User: How can a small helical binder grip a site made mostly of loops, where exposed aromatics and prolines sit beside an acidic side chain and bare backbone?

The target, an Anaerolineae metal-sulfur cluster assembly factor: MTGLGSYSETKIERGEVEAIREALRGVFDPEIGMSVVDLGLIREIIPTEEGVEIKMILTTPFCPLASLMVSQVQSAAESAVDRPVKVTLGTEPWHPSMMSREWPA

The starting 79-residue minibinder: GEEDFAQFQAVILAREEDLSKEEAKRKFDEYFDYQERVLRDARDGPGGSDEMARILRKILRRERRHQRLMRRFIDRNYQ

Predicted starting complex, target first:
């Protein structure tokens, strides 16, 4: 296990990040109508031994639907990888340059 | 809800119990001035699509509304 375990775990971790990001394209900011991924709100996705940690921001710190969006991100990510997910709101100011350049597709 | 609003207030202000009403207003106004400048530059800048400009105008209107709500919140809840 030792010689290949690290490589296999890294491949699994990259697969988890990709699976979560894809699932999160289906989670939308209800005021804006863009996914949290297309808006650039998902800042980090970090697999750990205990689960996955996600750092996200919002387009405004005064969003009355923040708890709902956090809950939807957590649920969608947990469904994608079947592991516990912890979502943390960051304080990084959102900037329009964080939006996907390919949106609208 | 108001719970989400209070949570984000705490995140932005960091030291809410240390701020006077005037200090809180100044910090929030600085945030909104920055956001408005950034959003306007992105809306009016080169390389944007009509769709992107429309989305940025929607976000700008929301930010102005939030600034008004925050000023009222500060007036009610700070000394």

Model: It must cover the greasy surfaces while giving polar groups partners. Every structure and binding effect here is predicted, not measured in a laboratory.

User: Each candidate carries swaps in the parent, the best binder so far. Would F8→Q, F32→Y and L56→F strengthen its grip? F8 lies against target P61, F62 and their neighbors, L56 meets target P96, and F32 has no steady partner.

Model: No, the predicted grip weakens, and no reliable pose emerges. Trading a well-surrounded ring for a polar amide may contribute.

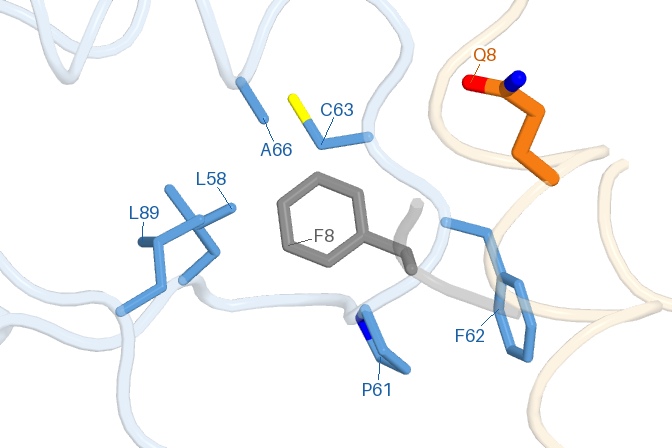
F8→Q near target P61, F62 and L89, with the old side chain gray, the new orange and the target blue. The close-ups each come from a single predicted structure, whose polar contacts are dashed; the text follows the consensus of the predictions, so the two can differ.

User: Do V11→L, E51→D and R62→H leave binding unchanged? The originals touch target T91, P104 and E31 respectively, the last through a salt bridge.

Model: Yes, predicted binding is about the same, so the parent stays. L11 and D51 lose contact, but the pose shifts and H62 hydrogen-bonds to target E31's backbone, perhaps compensating.

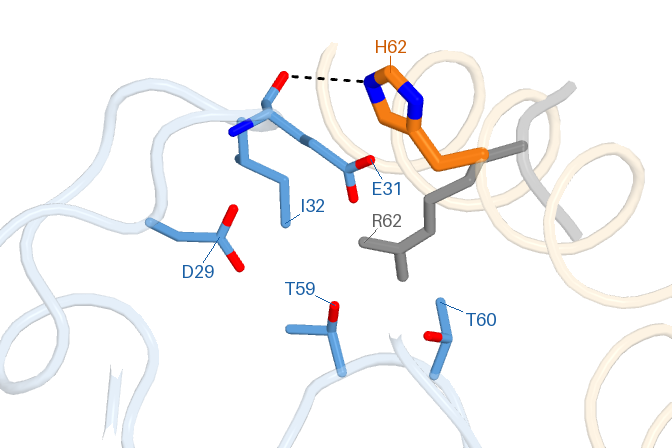
R62→H near target E31 and T59.

User: Before I order A42→I, I55→F and R62→Y, do they hurt? A42 touches target P96, I55 target W103, and R62 pairs with target E31.

Model: Yes, predicted binding suffers, with no dependable pose. Added bulk may crowd the interface.

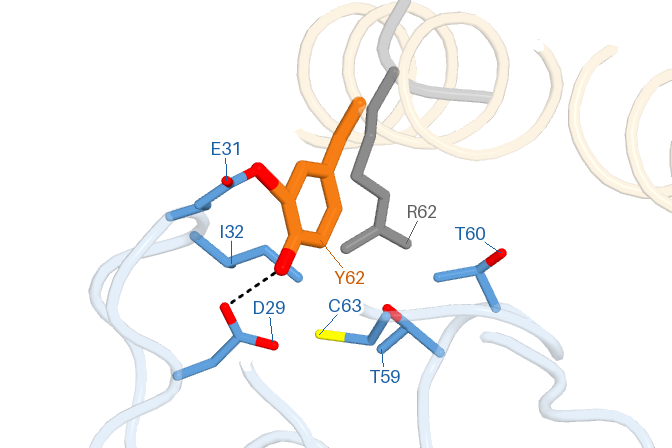
R62→Y near target E31 and T60.

User: Rank D4→E, F5→Y and V11→I against the parent. These helix 1 residues meet target S67, F62 and T91 respectively.

Model: They look equivalent in the prediction, and the parent stays. The pose shifts, Y5 meets target P61, and E4 and I11 lose contact, suggesting the original contacts are replaceable.

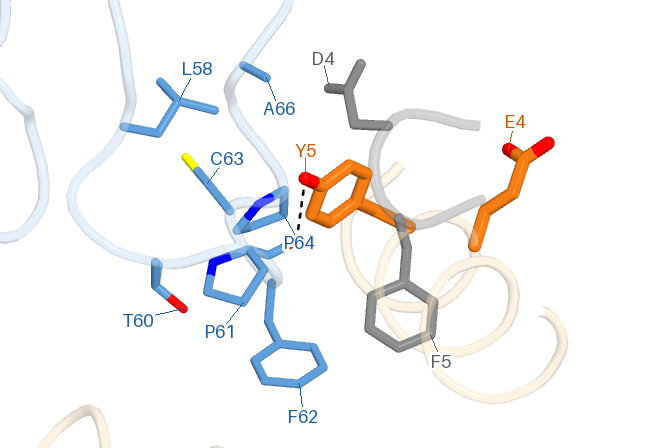
F5→Y and D4→E near target P61, F62 and P64.

User: What is expected from F28→R, Q35→I and L39→Q? F28 has no steady partner, Q35 grazes target T59 and W94, and binder L39 touches target P96.

Model: Probably much weaker binding, with no trustworthy pose. Replacing two hydrophobic residues with polar ones could undermine helix 2's packing.

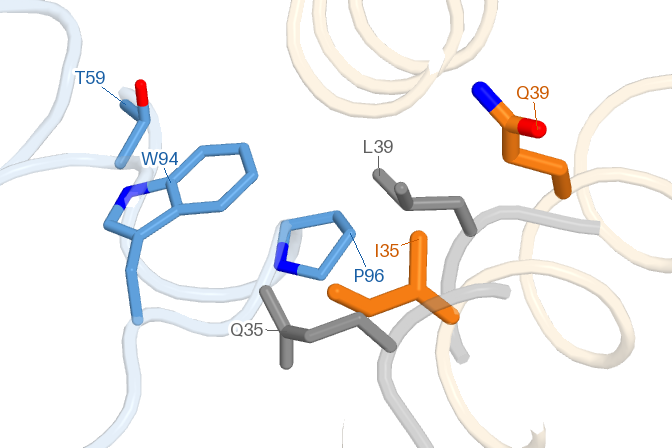
Q35→I and L39→Q near target T59, W94 and P96.

User: True or false: F5→D, R15→Y, E51→R and I59→F would outperform the parent. F5 touches target F62, E51 target P104, and I59 target I32 and W94; R15 lacks a steady partner.

Model: True, as predicted, and this becomes the parent. F59 reaches target I32, L39, T59 and W94, R51 meets target W103, and D5 and Y15 make no steady contact. The ring plausibly fills a hydrophobic hollow better, though no swap is isolated.

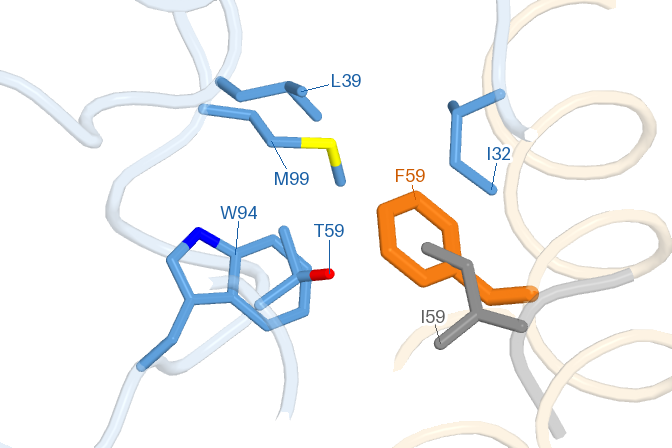
I59→F among target I32, L39, T59 and W94.

User: Would V11→I, L39→M, F59→Y and R65→H strengthen the grip? V11 now touches target P61 and F62, binder L39 grazes target W94 and P96, F59 occupies that hollow, and R65 pairs with target E31.

Model: No, the predicted grip weakens sharply. M39 gains contact, but I11 disengages and the salt bridge disappears. Y59 hydrogen-bonds to target T59's backbone while leaving target I32 and L39, so a hydroxyl may suit this hollow poorly.

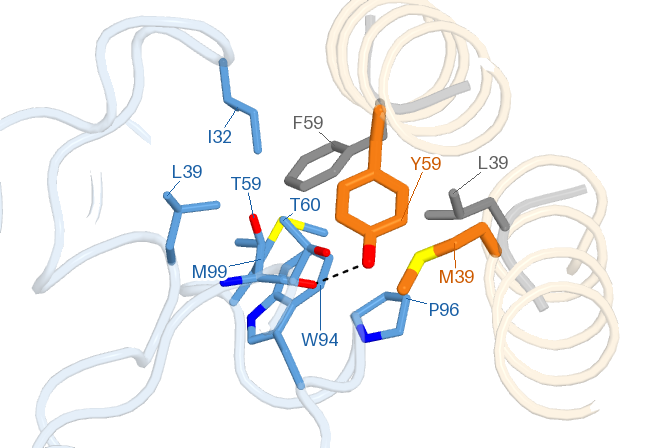
F59→Y and L39→M near target T59, W94 and P96.

User: Do E2→L, I12→T and H66→Y leave binding unchanged? Only H66 has a steady partner, target T60.

Model: Yes, essentially unchanged in the prediction, so none is kept. Y66 hydrogen-bonds to target E31 and touches target T60, F62 and P64, but extra contacts evidently don't guarantee improvement.

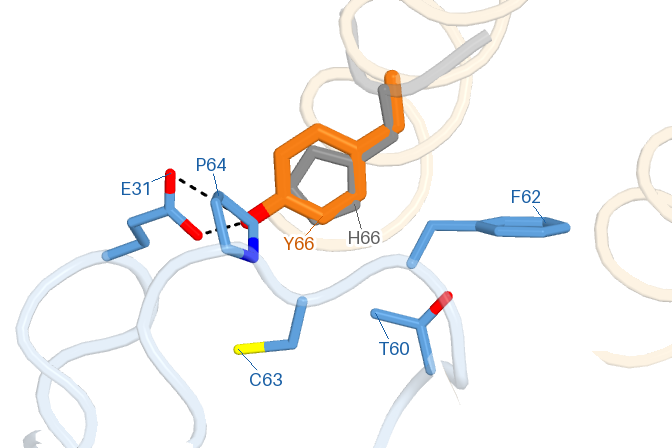
H66→Y near target E31, F62 and P64.

User: Would ordering E17→R, R40→K and H66→Y hurt? Again, only H66 makes steady contact, with target T60.

Model: No, they are predicted to help, and all three carry forward. Y66 again links target E31, T60 and F62, while R17 and K40 stay uninvolved. Since Y66 also appeared in a tie, contacts don't explain the gain.

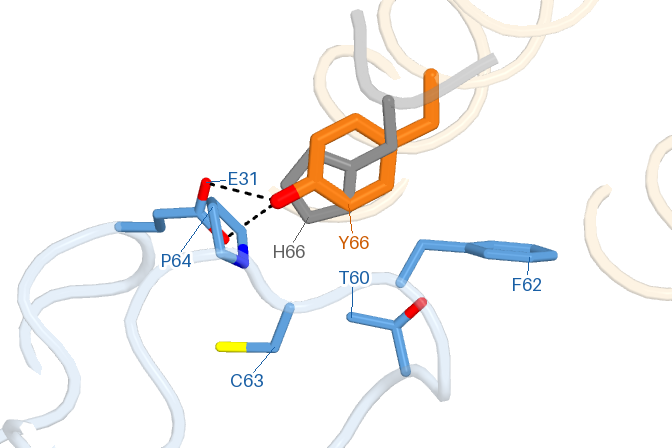
H66→Y near target E31, T60 and F62.

User: Rank Q7→Y, V11→A and V38→F against the parent. Q7 touches target P64, V11 target F62, and V38 target H95 and P96.

Model: The parent is predicted to bind far more strongly. Y7 adds a hydrogen bond to target F62's backbone and A11 keeps contact, but F38 loses target P96, and binder F8 and F32 leave target F62. The larger rings may disturb the fit.

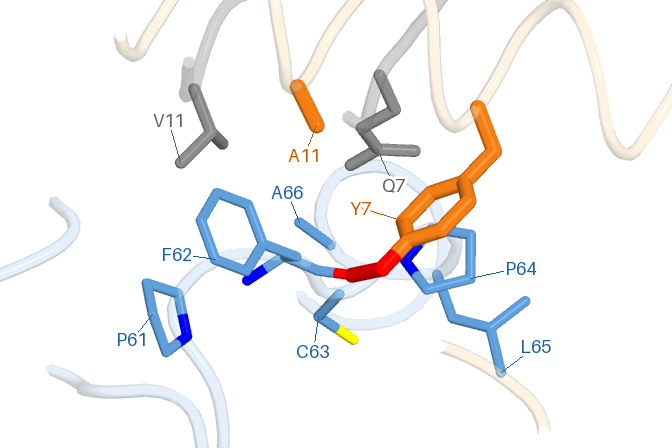
Q7→Y and V11→A near target F62 and P64.

User: What is expected from A10→R, I12→T and I55→V? Only I55 has a steady partner, now target M34.

Model: Probably improved binding, making this the parent. V55 touches both target M34 and W103, while R10 and T12 make no steady contact. The smaller side chain may fit more snugly, though the credit is uncertain.

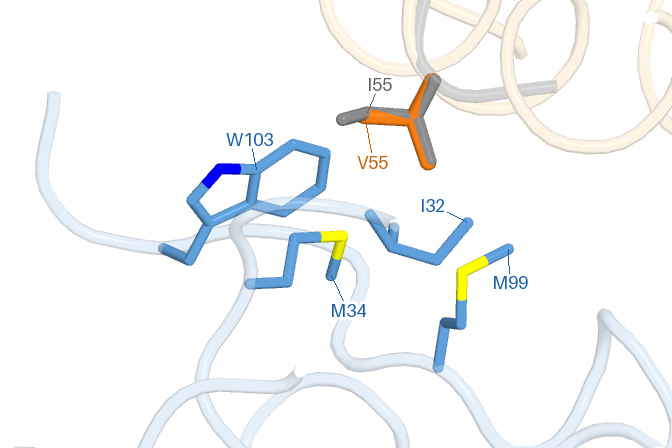
I55→V near target M34 and W103.

User: True or false: Y31→H, A42→V, F59→L and M70→K would outperform the parent. Y31 and M70 touch target F62, A42 meets target P96, and F59 fills its hollow.

Model: False, they are predicted to underperform badly. The pose shifts and V42 keeps its contact, but L59 misses target L39, H31 hydrogen-bonds to target T60, and both H31 and K70 leave target F62. Reduced hydrophobic coverage is a likely cause.

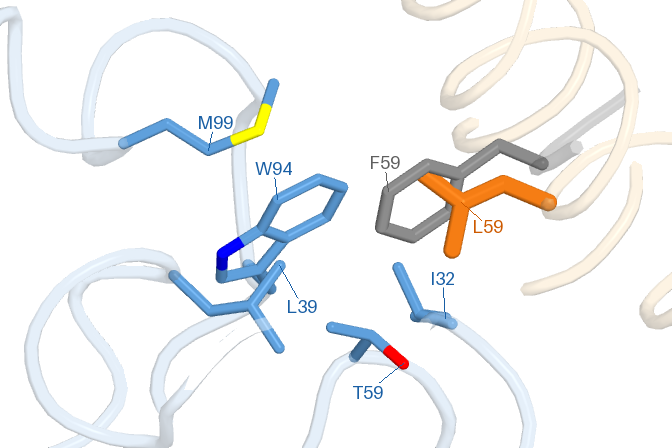
F59→L among target I32, L39 and W94.

User: Would Q7→D, F8→A and M70→A strengthen the grip? All three originals touch target F62, with Q7 hydrogen-bonding to its backbone.

Model: No, the predicted grip weakens. In a shifted pose, D7 bonds to target S67 instead. Both alanines still touch target F62, but binder Y31 and F32 leave it, probably exposing more of its ring.

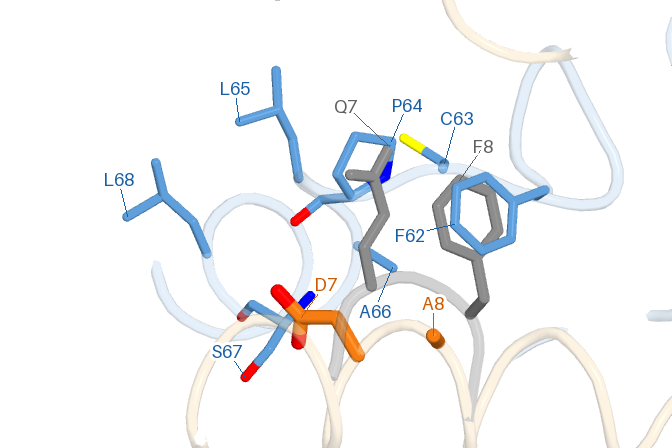
Q7→D and F8→A near target F62 and S67.

User: Do E2→L, F8→A and Y34→E leave binding unchanged? Only F8 has a steady partner, target F62.

Model: No, predicted binding drops. L2 finds target V70 and E34 stays uninvolved, while A8 loses contact, again suggesting that the ring matters.

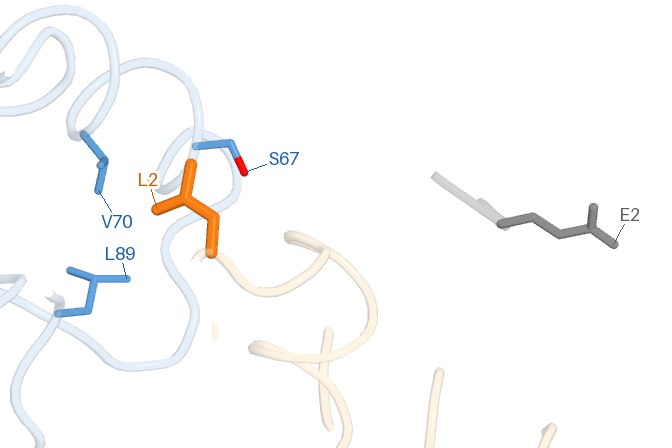
E2→L near target S67, V70 and L89.

User: Before I order E2→L, Q7→D and V11→Q, do they hurt? E2 has no steady partner, Q7 bonds to target F62's backbone, and V11 touches target P61 and F62.

Model: Yes, predicted binding suffers. L2 reaches target P64, D7 turns to target S67, and Q11 merely brushes the loop. Looser packing around target F62 may be responsible.

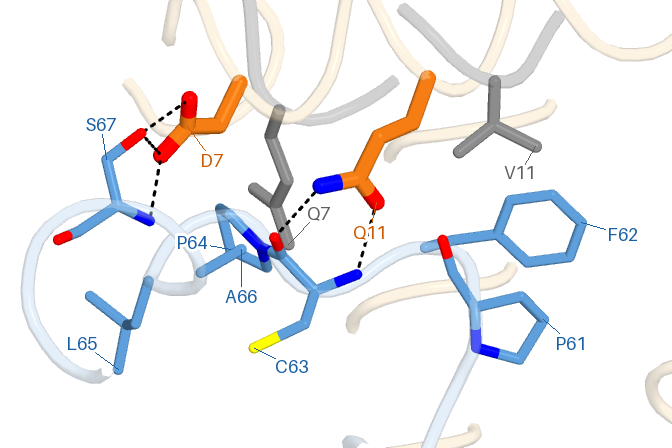
Q7→D and V11→Q near target P61, F62 and S67.

User: Rank Q7→L, L13→A, Q35→M and M70→A against the parent. Q7 and M70 engage target F62; the others lack steady partners.

Model: The parent is predicted to be stronger. L7 touches only target P64, M35 grazes target W94, and neither alanine makes steady contact. Leucine's side chain cannot supply the lost hydrogen bond, which may contribute.

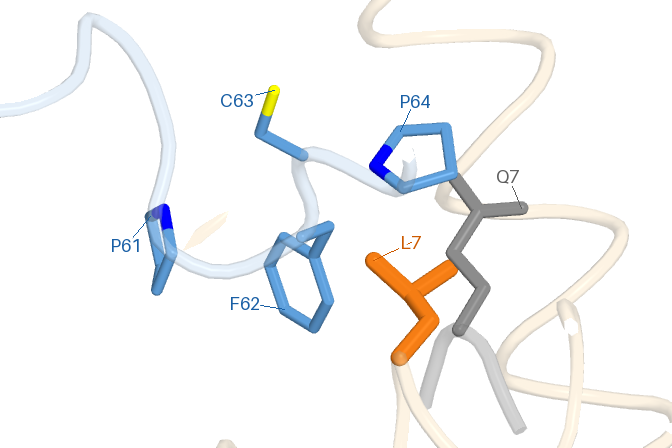
Q7→L near target F62 and P64.

User: Which design is best overall?

Model: The current parent, with a confident modelled interface and far better predicted binding than the start. It carries F5→D, A10→R, I12→T, R15→Y, E17→R, R40→K, E51→R, I55→V, I59→F and H66→Y.

Its sequence: GEEDDAQFQRVTLAYERDLSKEEAKRKFDEYFDYQERVLKDARDGPGGSDRMARVLRKFLRRERRYQRLMRRFIDRNYQ

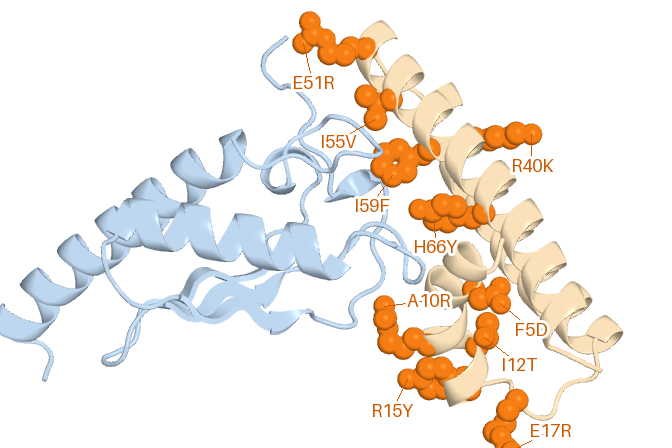
The final complex, with the target pale blue, the binder pale orange and changed side chains as orange spheres.

User: What does this target want from a binder?

Model: The predictions favor surrounding target F62 with the binder's aromatic F8, F28, Y31, F32 and Y66 and aliphatic V11 and M70, while Q7 hydrogen-bonds to its backbone. They favor phenylalanine at binder position 59 beside target I32, L39 and W94, compact V38 and A42 against target P96, and M52, V55 and L56 along the patch of target M34, M99 and W103. Binder R62, R65 and Y66 supply target E31 with charge and hydrogen bonding, while R51 and K58 bond to target backbone.

They disfavor candidates that shrink F8, replace Q7, F59 or binder L39, or add bulk at binder positions 38 and 42. Because swaps come in groups, these preferences remain inferences.